# Minibinder changes at the surface of a Pseudomonas TetR-family regulator

The target was a putative TetR-family transcriptional regulator from Pseudomonas.

Target sequence: MSGRGRPREFDRHEALVKAMLLFWDKGYDGTSLSELMGVMKIKSPSLYAAFGSKEDLFLEALELYWSTVGEEIWSELYKYERAQDSIQAVLLATARILTREDRPHGCFVTQTDLNSPLPNLRVGLKVLRCKPFEMLKNRLRLGQASREIGEHVDCESLANYYGVVQRGMAMVARDGSPRDALEKVAGHAMGNWGAVVPDPLAH

Starting binder sequence: MTEEEQQEVAEELLELLKKQVKKNGLEEKMAPAIKLIEIMVAPDKSSYKDKLSVLASILEVAAMQGIVSSKPLAKKIEEKKKEG

Modelled complex:
Amino acid sequence: MSGRGRPREFDRHEALVKAMLLFWDKGYDGTSLSELMGVMKIKSPSLYAAFGSKEDLFLEALELYWSTVGEEIWSELYKYERAQDSIQAVLLATARILTREDRPHGCFVTQTDLNSPLPNLRVGLKVLRCKPFEMLKNRLRLGQASREIGEHVDCESLANYYGVVQRGMAMVARDGSPRDALEKVAGHAMGNWGAVVPDPLAH
Amino acid sequence: MTEEEQQEVAEELLELLKKQVKKNGLEEKMAPAIKLIEIMVAPDKSSYKDKLSVLASILEVAAMQGIVSSKPLAKKIEEKKKEG
């Protein structure tokens, strides 16, 4: 906005996106209020009025990440009839989305330190970090209901396995591993599907 | 709550989810998920707790797509999970 009597208004969503990208790149402790105000194009009173605190802003940024970048990955769970295809799609999306050159690499949620002494951040972070494991478990339970997966298969244990794989892929994406290397990790993990989910029709 | 009452709650929550999906134009995107949850919600197919957990997960994905107002339904599902 330009002109005389310029308002103190700003695009709250655009400011939050810029804060999210900076926090994702540098982490909570690595990001100063001065840097935040710079990229968000706002001053301290506006930042506190709109978002409350640096901690509150960071939590909102994590939630924005989950609903945008997280959606690009985790919506794959429900696009396919088979759980096998759904899990594979999540792992391949992880390799693609978390290695994009136009954004920080790796996962903003999984790289954030759980040992924060800040209570609201700690609680909110635990919720976001646990969601993928519950979603994987529930997707596998759907596979049991549809008889793709045998009733005696431990869906929680399988969800932990694929969740650990996905989280490890996110960590090494942050470390600079390229997309094609992570796609090979996904291939190896899915190559074990027959061993961990035996074909019930194998006679 | 009786098993019959639990089944009625799960079926009601499924119908509310389907209405939200339809209202927001997500039928095609969510068709595989809706088909699967219908199977799981059927009587004697899975535990009440599992039915509610899967409903919550599907609703989370619908809400992530940015076109579903899911807060009242999500809260209702979480309350029923705590009661069970």
């Amino acid at each position: 906005m330009s002109g005389r009597g310029r308002p103190r208004e700003f695009d709250r969503h655009e400011a939050l996106v810029k804060a999210m990208l900076l926090f994702w790149d540098k982490g909570y402790d690595g990001t100063s209020l001065s840097e935040l105000m710079g990229v968000m194009k706002i001053k301290s009173p506006s930042l506190y009025a709109a978002f409350g605190s640096k901690e509150d802003l960071f939590l909102e940024a994590l939630e924005l990440y989950w609903s945008t970048v997280g959606e690009e990955i985790w919506s794959e769970l429900y696009k396919y009839e088979r759980a096998q295809d759904s899990i594979q799609a999540v792992l391949l999306a992880t390799a693609r989305i978390l290695t994009r050159e136009d954004r920080p690499h790796g996962c903003f949620v999984t790289q954030t330190d759980l040992n924060s002494p800040l209570p609201n951040l700690r609680v909110g972070l635990k919720v976001l970090r646990c969601k993928p494991f519950e979603m994987l478990k529930n997707r596998l339970r759907l596979g049991q209901a549809s008889r793709e997966i045998g009733e005696h298969v431990d869906c929680e244990s399988l969800a932990n396995y694929y969740g650990v794989v996905q989280r490890g892929m996110a960590m090494v994406a942050r470390d600079g591993s390229p997309r094609d290397a992570l796609e090979k990790v996904a291939g190896h993990a899915m190559g074990n599907w027959g061993a961990v989910v035996p074909d019930p029709l194998a006679h | 709550m009786t098993e019959e009452e639990q089944q009625e709650v799960a079926e009601e929550l499924l119908e509310l989810l389907k209405k939200q999906v339809k209202k927001n134009g997500l039928e095609e995107k969510m068709a595989p998920a809706i088909k699967l949850i219908e199977i799981m919600v059927a009587p004697d197919k899975s535990s009440y707790k599992d039915k509610l957990s899967v409903l919550a997960s599907i609703l989370e994905v619908a809400a992530m797509q940015g076109i579903v107002s899911s807060k009242p339904l999500a809260k209702k599902i979480e309350e029923k999970k705590k009661e069970g």

All structures and binding outcomes described here came from computation rather than experiment.

## The faces of binder helices 2 and 3

The first mutant changed binder isoleucine 58 to valine in helix 3, where the isoleucine rested against target Tyr78. Predicted affinity was about the same as for the starting design, which remained the reference. Valine still reached Tyr78, suggesting that the extra carbon of isoleucine added little.

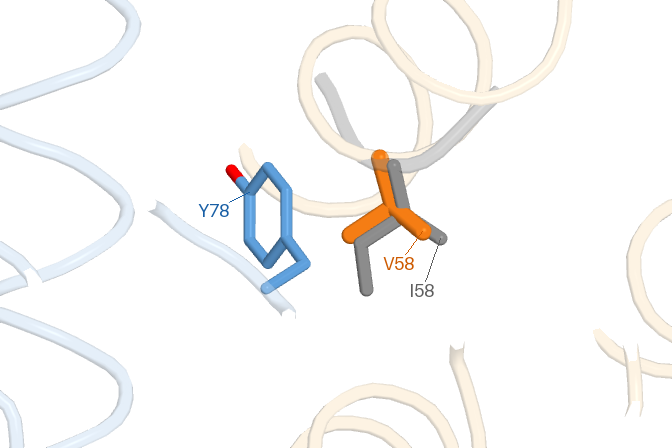
Binder isoleucine 58 to valine beside target Tyr78, with the old side chain in gray, the new one in orange and target residues in blue. The close-ups each come from a single predicted structure, whose polar contacts are dashed; the text counts only contacts that most of the models share.

In binder helix 2, a change of leucine 36 to isoleucine altered a side chain that lay against target Leu142. This mutant was a far poorer predicted binder and was discarded. It could not be placed reliably on the target, so its contacts were unknown. Isoleucine branches closer to the backbone than leucine and may have fitted badly despite its equal size.

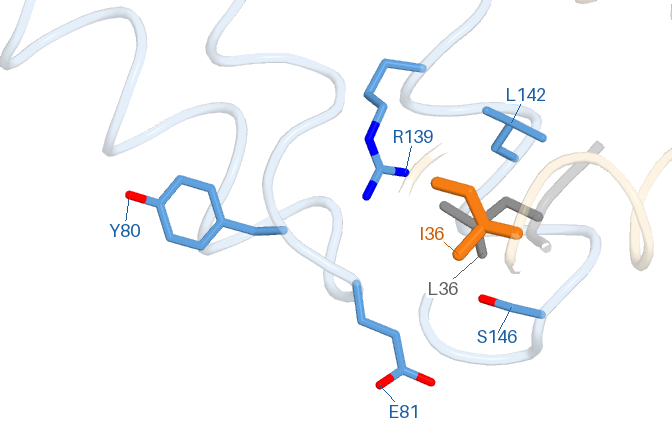
Binder leucine 36 to isoleucine, with target Tyr80, Glu81, Arg139, Leu142 and Ser146.

Changing binder serine 53 to valine replaced a helix 3 residue joined to target Asn138 by a backbone hydrogen bond. Predicted affinity was far lower, and serine was kept. No dependable bound arrangement emerged. A backbone bond does not itself require serine, so the cause may have been valine's nonpolar bulk beside a polar part of the target.

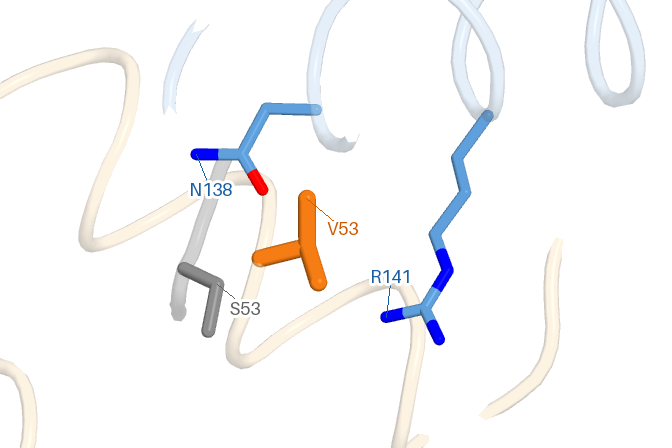
Binder serine 53 to valine, with target Asn138 and Arg141.

The adjacent binder residue, in contact with target Asn138 and Leu142, was changed from valine 54 to lysine. The result was a much poorer predicted binder, and the reference stood. Its placement on the target was uncertain, but a long, charged side chain probably did not suit a site against nonpolar Leu142.

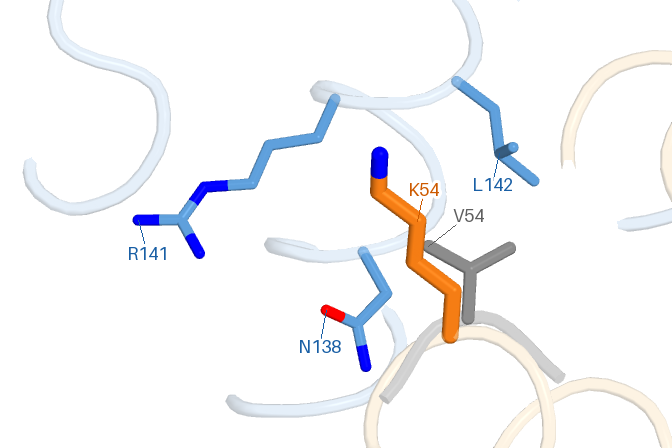
Binder valine 54 to lysine, with target Asn138, Arg141 and Leu142.

Farther along helix 3, binder methionine 64 was changed to leucine. The methionine had touched target Trp66, Gly70 and Glu71. Predicted affinity fell far below that of the reference, and the change was dropped. Leucine retained Trp66 and Glu71 but lost Gly70, suggesting that the longer, more flexible methionine followed this surface more closely.

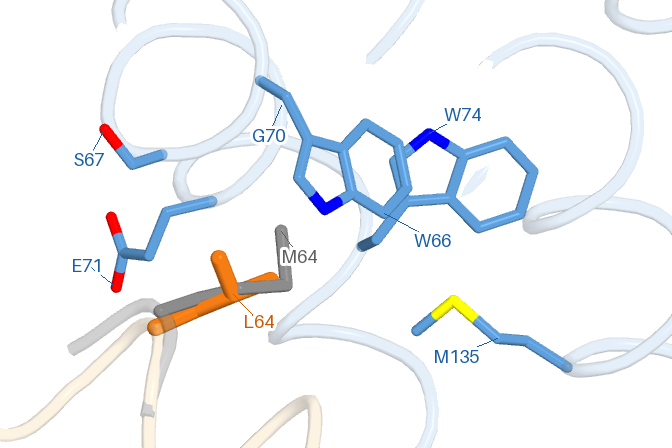
Binder methionine 64 to leucine, with target residues including Trp66, Gly70 and Glu71.

## The loop after helix 3 and the region around target Tyr78

A change of binder isoleucine 67 to asparagine affected a loop residue that had no consistent contact with the target. The mutant was a far better predicted binder and became the reference. Asn67 made no lasting contact either. Elsewhere, binder Met30 met target Tyr78 and binder Pro32 met target Tyr80, while binder Lys45 no longer sat near the like charge of target Arg147, and binder Met64 lost target Gly70. The polar loop residue may have altered how the binder settled, although the contacts did not clearly explain so large a gain.

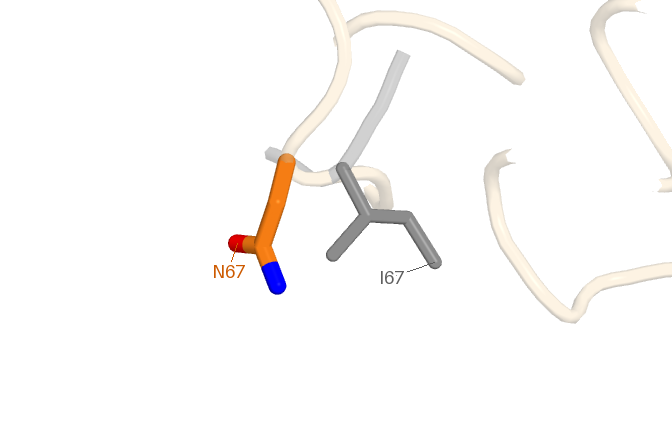
Binder isoleucine 67 to asparagine, with no target residue near enough to be drawn.

With Asn67 in place, binder proline 32 was changed to isoleucine in helix 2, where proline had touched target Lys79 and Tyr80. Predicted affinity was higher, and this mutant became the reference. Ile32 spanned target Tyr78, Lys79, Tyr80 and Glu81. Binder Met64 regained target Gly70, although binder Met30 and Ile37 lost target Tyr78 and Leu142, respectively. The larger side chain probably helped by covering more of the target loop.

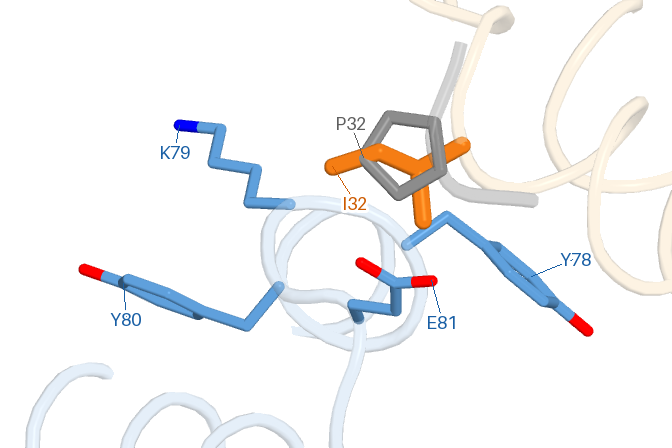
Binder proline 32 to isoleucine, with target Tyr78, Lys79, Tyr80 and Glu81.

The change of binder isoleucine 58 to valine was repeated on this reference, in which the isoleucine still leaned on target Tyr78. Predicted affinity was essentially unchanged, so isoleucine stayed. Valine preserved that contact, while binder Ile32 lost target Tyr78 and Lys79. The shorter side chain again appeared sufficient.

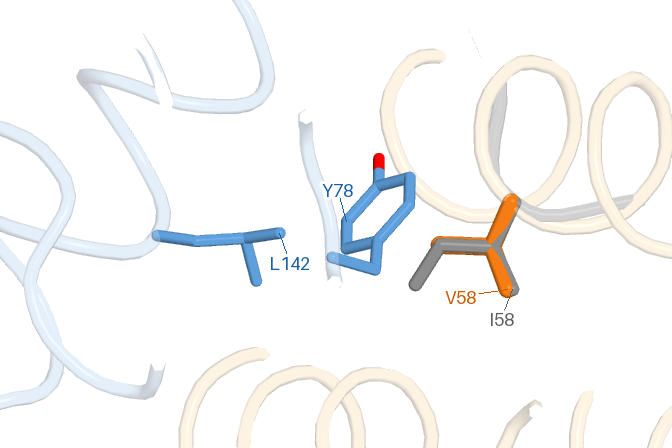
Binder isoleucine 58 to valine, with target Tyr78 and Leu142.

Binder leucine 36 was next changed to glutamine, at its contact with target Leu142. This gave a poorer predicted binder, and leucine was retained. Gln36 formed hydrogen bonds to target Arg139 and the backbone of target Glu81 but left Leu142, which binder Ile37 now touched. Binder Ile32 lost target Tyr78, and binder Lys45 lost target Ala145. Together with the isoleucine mutant at position 36, this suggested that both the shape and the nonpolar character of leucine mattered.

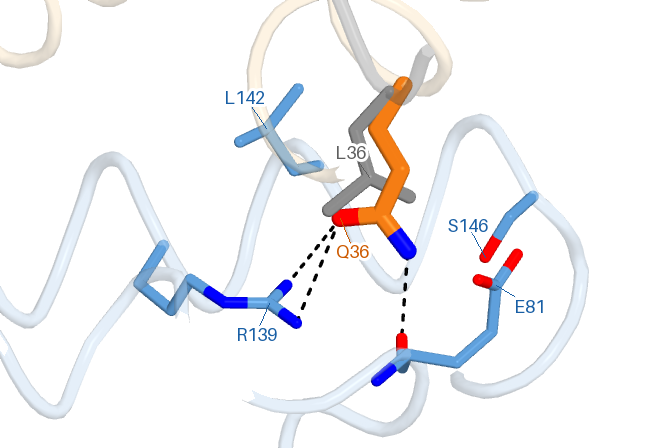
Binder leucine 36 to glutamine, with target Glu81, Arg139, Leu142 and Ser146.

## Polar positions on helix 3 and the preceding loop

Binder serine 57, which lay against target Asn138 and hydrogen-bonded to it, was changed to threonine. The mutant was a comparable predicted binder and was not adopted. Threonine kept both interactions and also reached target Met135, while binder Lys45 lost target Ala145. The hydroxyl common to both residues probably accounted for their similar behavior.

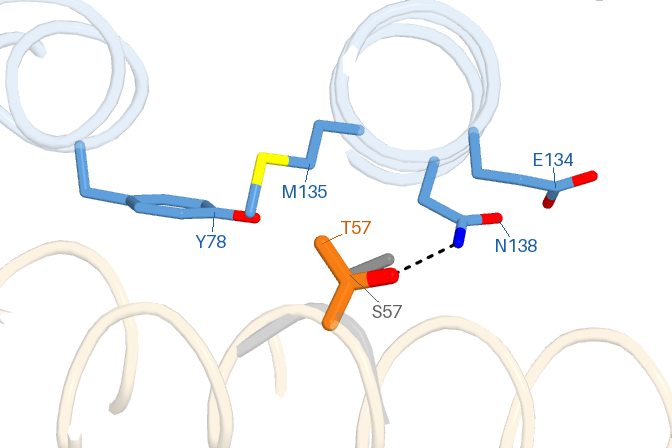
Binder serine 57 to threonine, with target Tyr78, Glu134, Met135 and Asn138.

Another mutant changed binder glutamine 65 to histidine, where glutamine had contacted target Glu71 and Ser75. There was little difference in predicted affinity, and the reference was retained. Histidine stayed against Glu71 and hydrogen-bonded to it but no longer touched Ser75, so gain and loss may have cancelled.

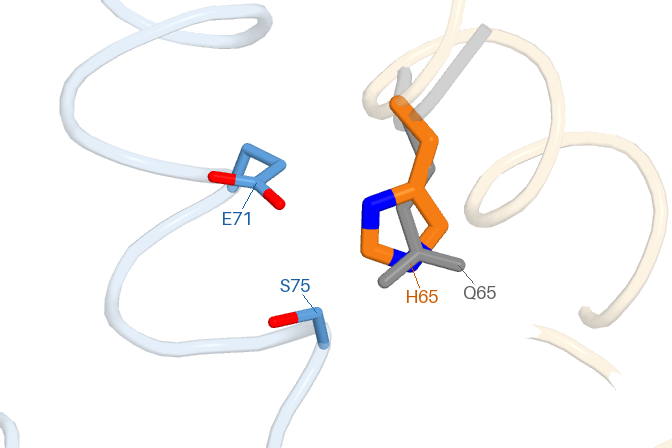
Binder glutamine 65 to histidine, with target Glu71 and Ser75.

In the loop between helices 2 and 3, binder proline 43 was changed to aspartate. The proline had no stable partner on the target. A better predicted binder resulted, and it became the reference. Asp43 formed a salt bridge with target Arg147, and binder Lys45 formed one with target Glu151. Binder Ile37 regained target Leu142, while binder Ile39 and Lys45 let go of target Ala145. The pairing of opposite charges likely outweighed those losses, perhaps helped by a loop backbone freed from proline's ring.

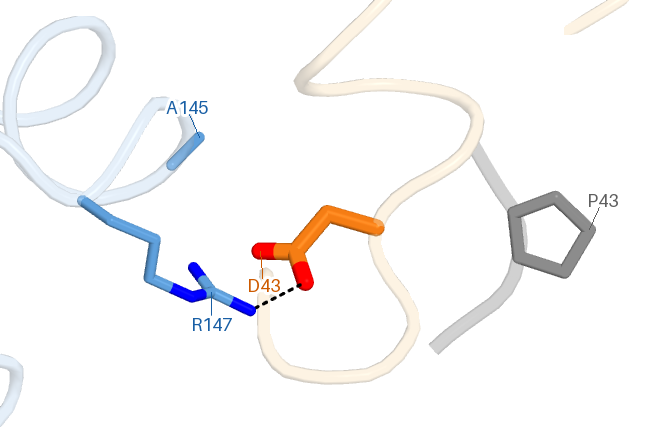
Binder proline 43 to aspartate, with the old binder superimposed on the new pose beside target Ala145 and Arg147.

Changing binder glutamate 60 to aspartate shortened a helix 3 residue that hydrogen-bonded to target Trp66 and lay along target Lys131 in a salt bridge. Predicted affinity stayed about level, and glutamate was kept. Aspartate held only the salt bridge, which suggested that charge mattered more here than reach.

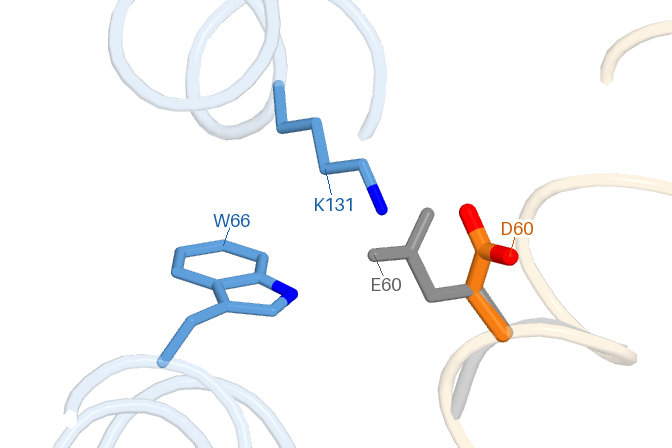
Binder glutamate 60 to aspartate, with target Trp66 and Lys131.

## Side chains facing target Tyr78

Binder isoleucine 58, still in contact with target Tyr78, was changed to methionine. Predicted affinity was far lower, and the change was rejected. Methionine reached target Leu142 as well as Tyr78, but the binder shifted. Binder Ile37 lost target Leu142, binder Val61 lost target Ser75, and binder Gln65 lost a hydrogen bond to target Glu71. Since valine had been tolerated, the longer side chain probably crowded the site.

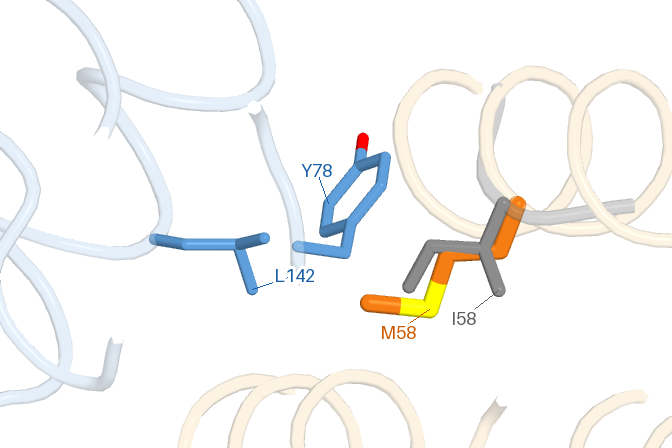
Binder isoleucine 58 to methionine, with target Tyr78 and Leu142.

On helix 2, a change of binder alanine 33 to isoleucine enlarged another residue that sat against target Tyr78. The mutant was a poorer predicted binder and was set aside. Ile33 added target Arg139 and Leu142 to that contact, and binder Leu36 reached target Glu81. However, binder Ile32 lost target Tyr78 and Lys79, and binder Lys35 no longer lay against Glu81. The extra bulk seemed to gain contacts at its neighbors' expense.

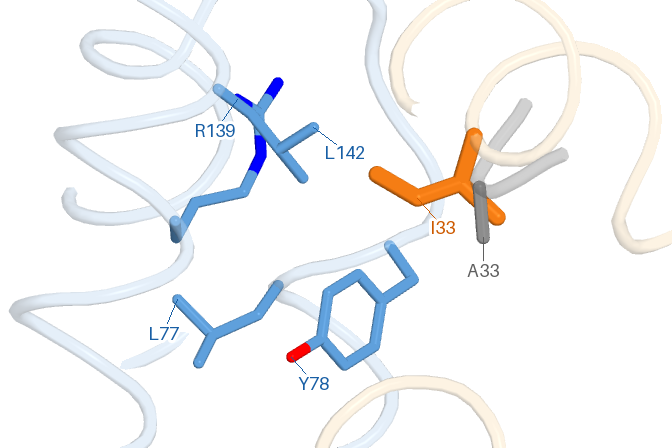
Binder alanine 33 to isoleucine, with target Leu77, Tyr78, Arg139 and Leu142.

## The whole interface

The best design combined isoleucine 67 to asparagine, proline 32 to isoleucine and proline 43 to aspartate. It was a far better predicted binder than the starting design, and its interface was modelled with confidence.

Final binder sequence: MTEEEQQEVAEELLELLKKQVKKNGLEEKMAIAIKLIEIMVADDKSSYKDKLSVLASILEVAAMQGNVSSKPLAKKIEEKKKEG

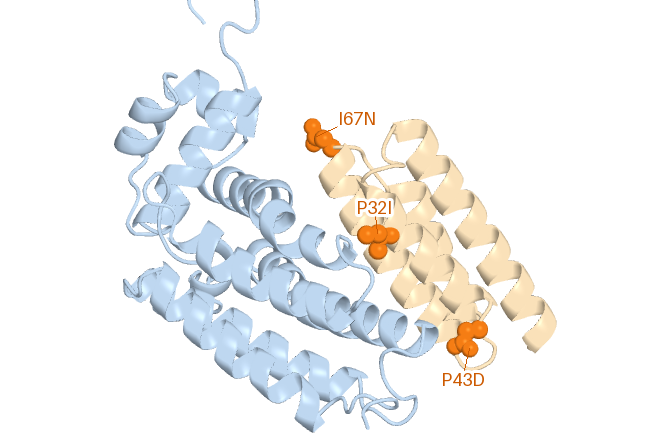
The whole final complex, with the target in pale blue, the binder in pale orange and side chains that differ from the start as orange spheres.

The predictions favored a closely fitted nonpolar surface against target Tyr78 and Leu142. Binder Ala33, Ile58 and Val61 met the tyrosine, while binder Leu36, Ile37, Met40 and Val54 met the leucine. Shape appeared to matter, with alanine preferred at binder position 33, leucine at 36, valine at 54, and isoleucine or valine at 58. Isoleucine at 32 extended this surface over the target loop from Lys79 to Glu81, and methionine at 64 suited the patch around target Trp66 and Gly70.

Around that center, the favored design paired opposite charges: binder Lys35, Asp43, Lys45, Asp50 and Glu60 with target Glu81, Arg147, Glu151, Arg141 and Lys131, respectively. Of these binder positions, only 43 and 60 were varied, and either acidic residue served at 60. A small hydroxyl side chain at binder position 57 suited target Asn138, and glutamine or histidine at 65 suited target Glu71. Asparagine was strongly preferred to isoleucine at binder position 67, despite lying outside the direct interface.

The predictions argued against added bulk at binder positions 33 and 58, valine at 53, lysine at 54 and glutamine at 36. They also strongly disfavored isoleucine at 36 and leucine at 64, where keeping a side chain nonpolar and similar in size was not enough to preserve predicted affinity.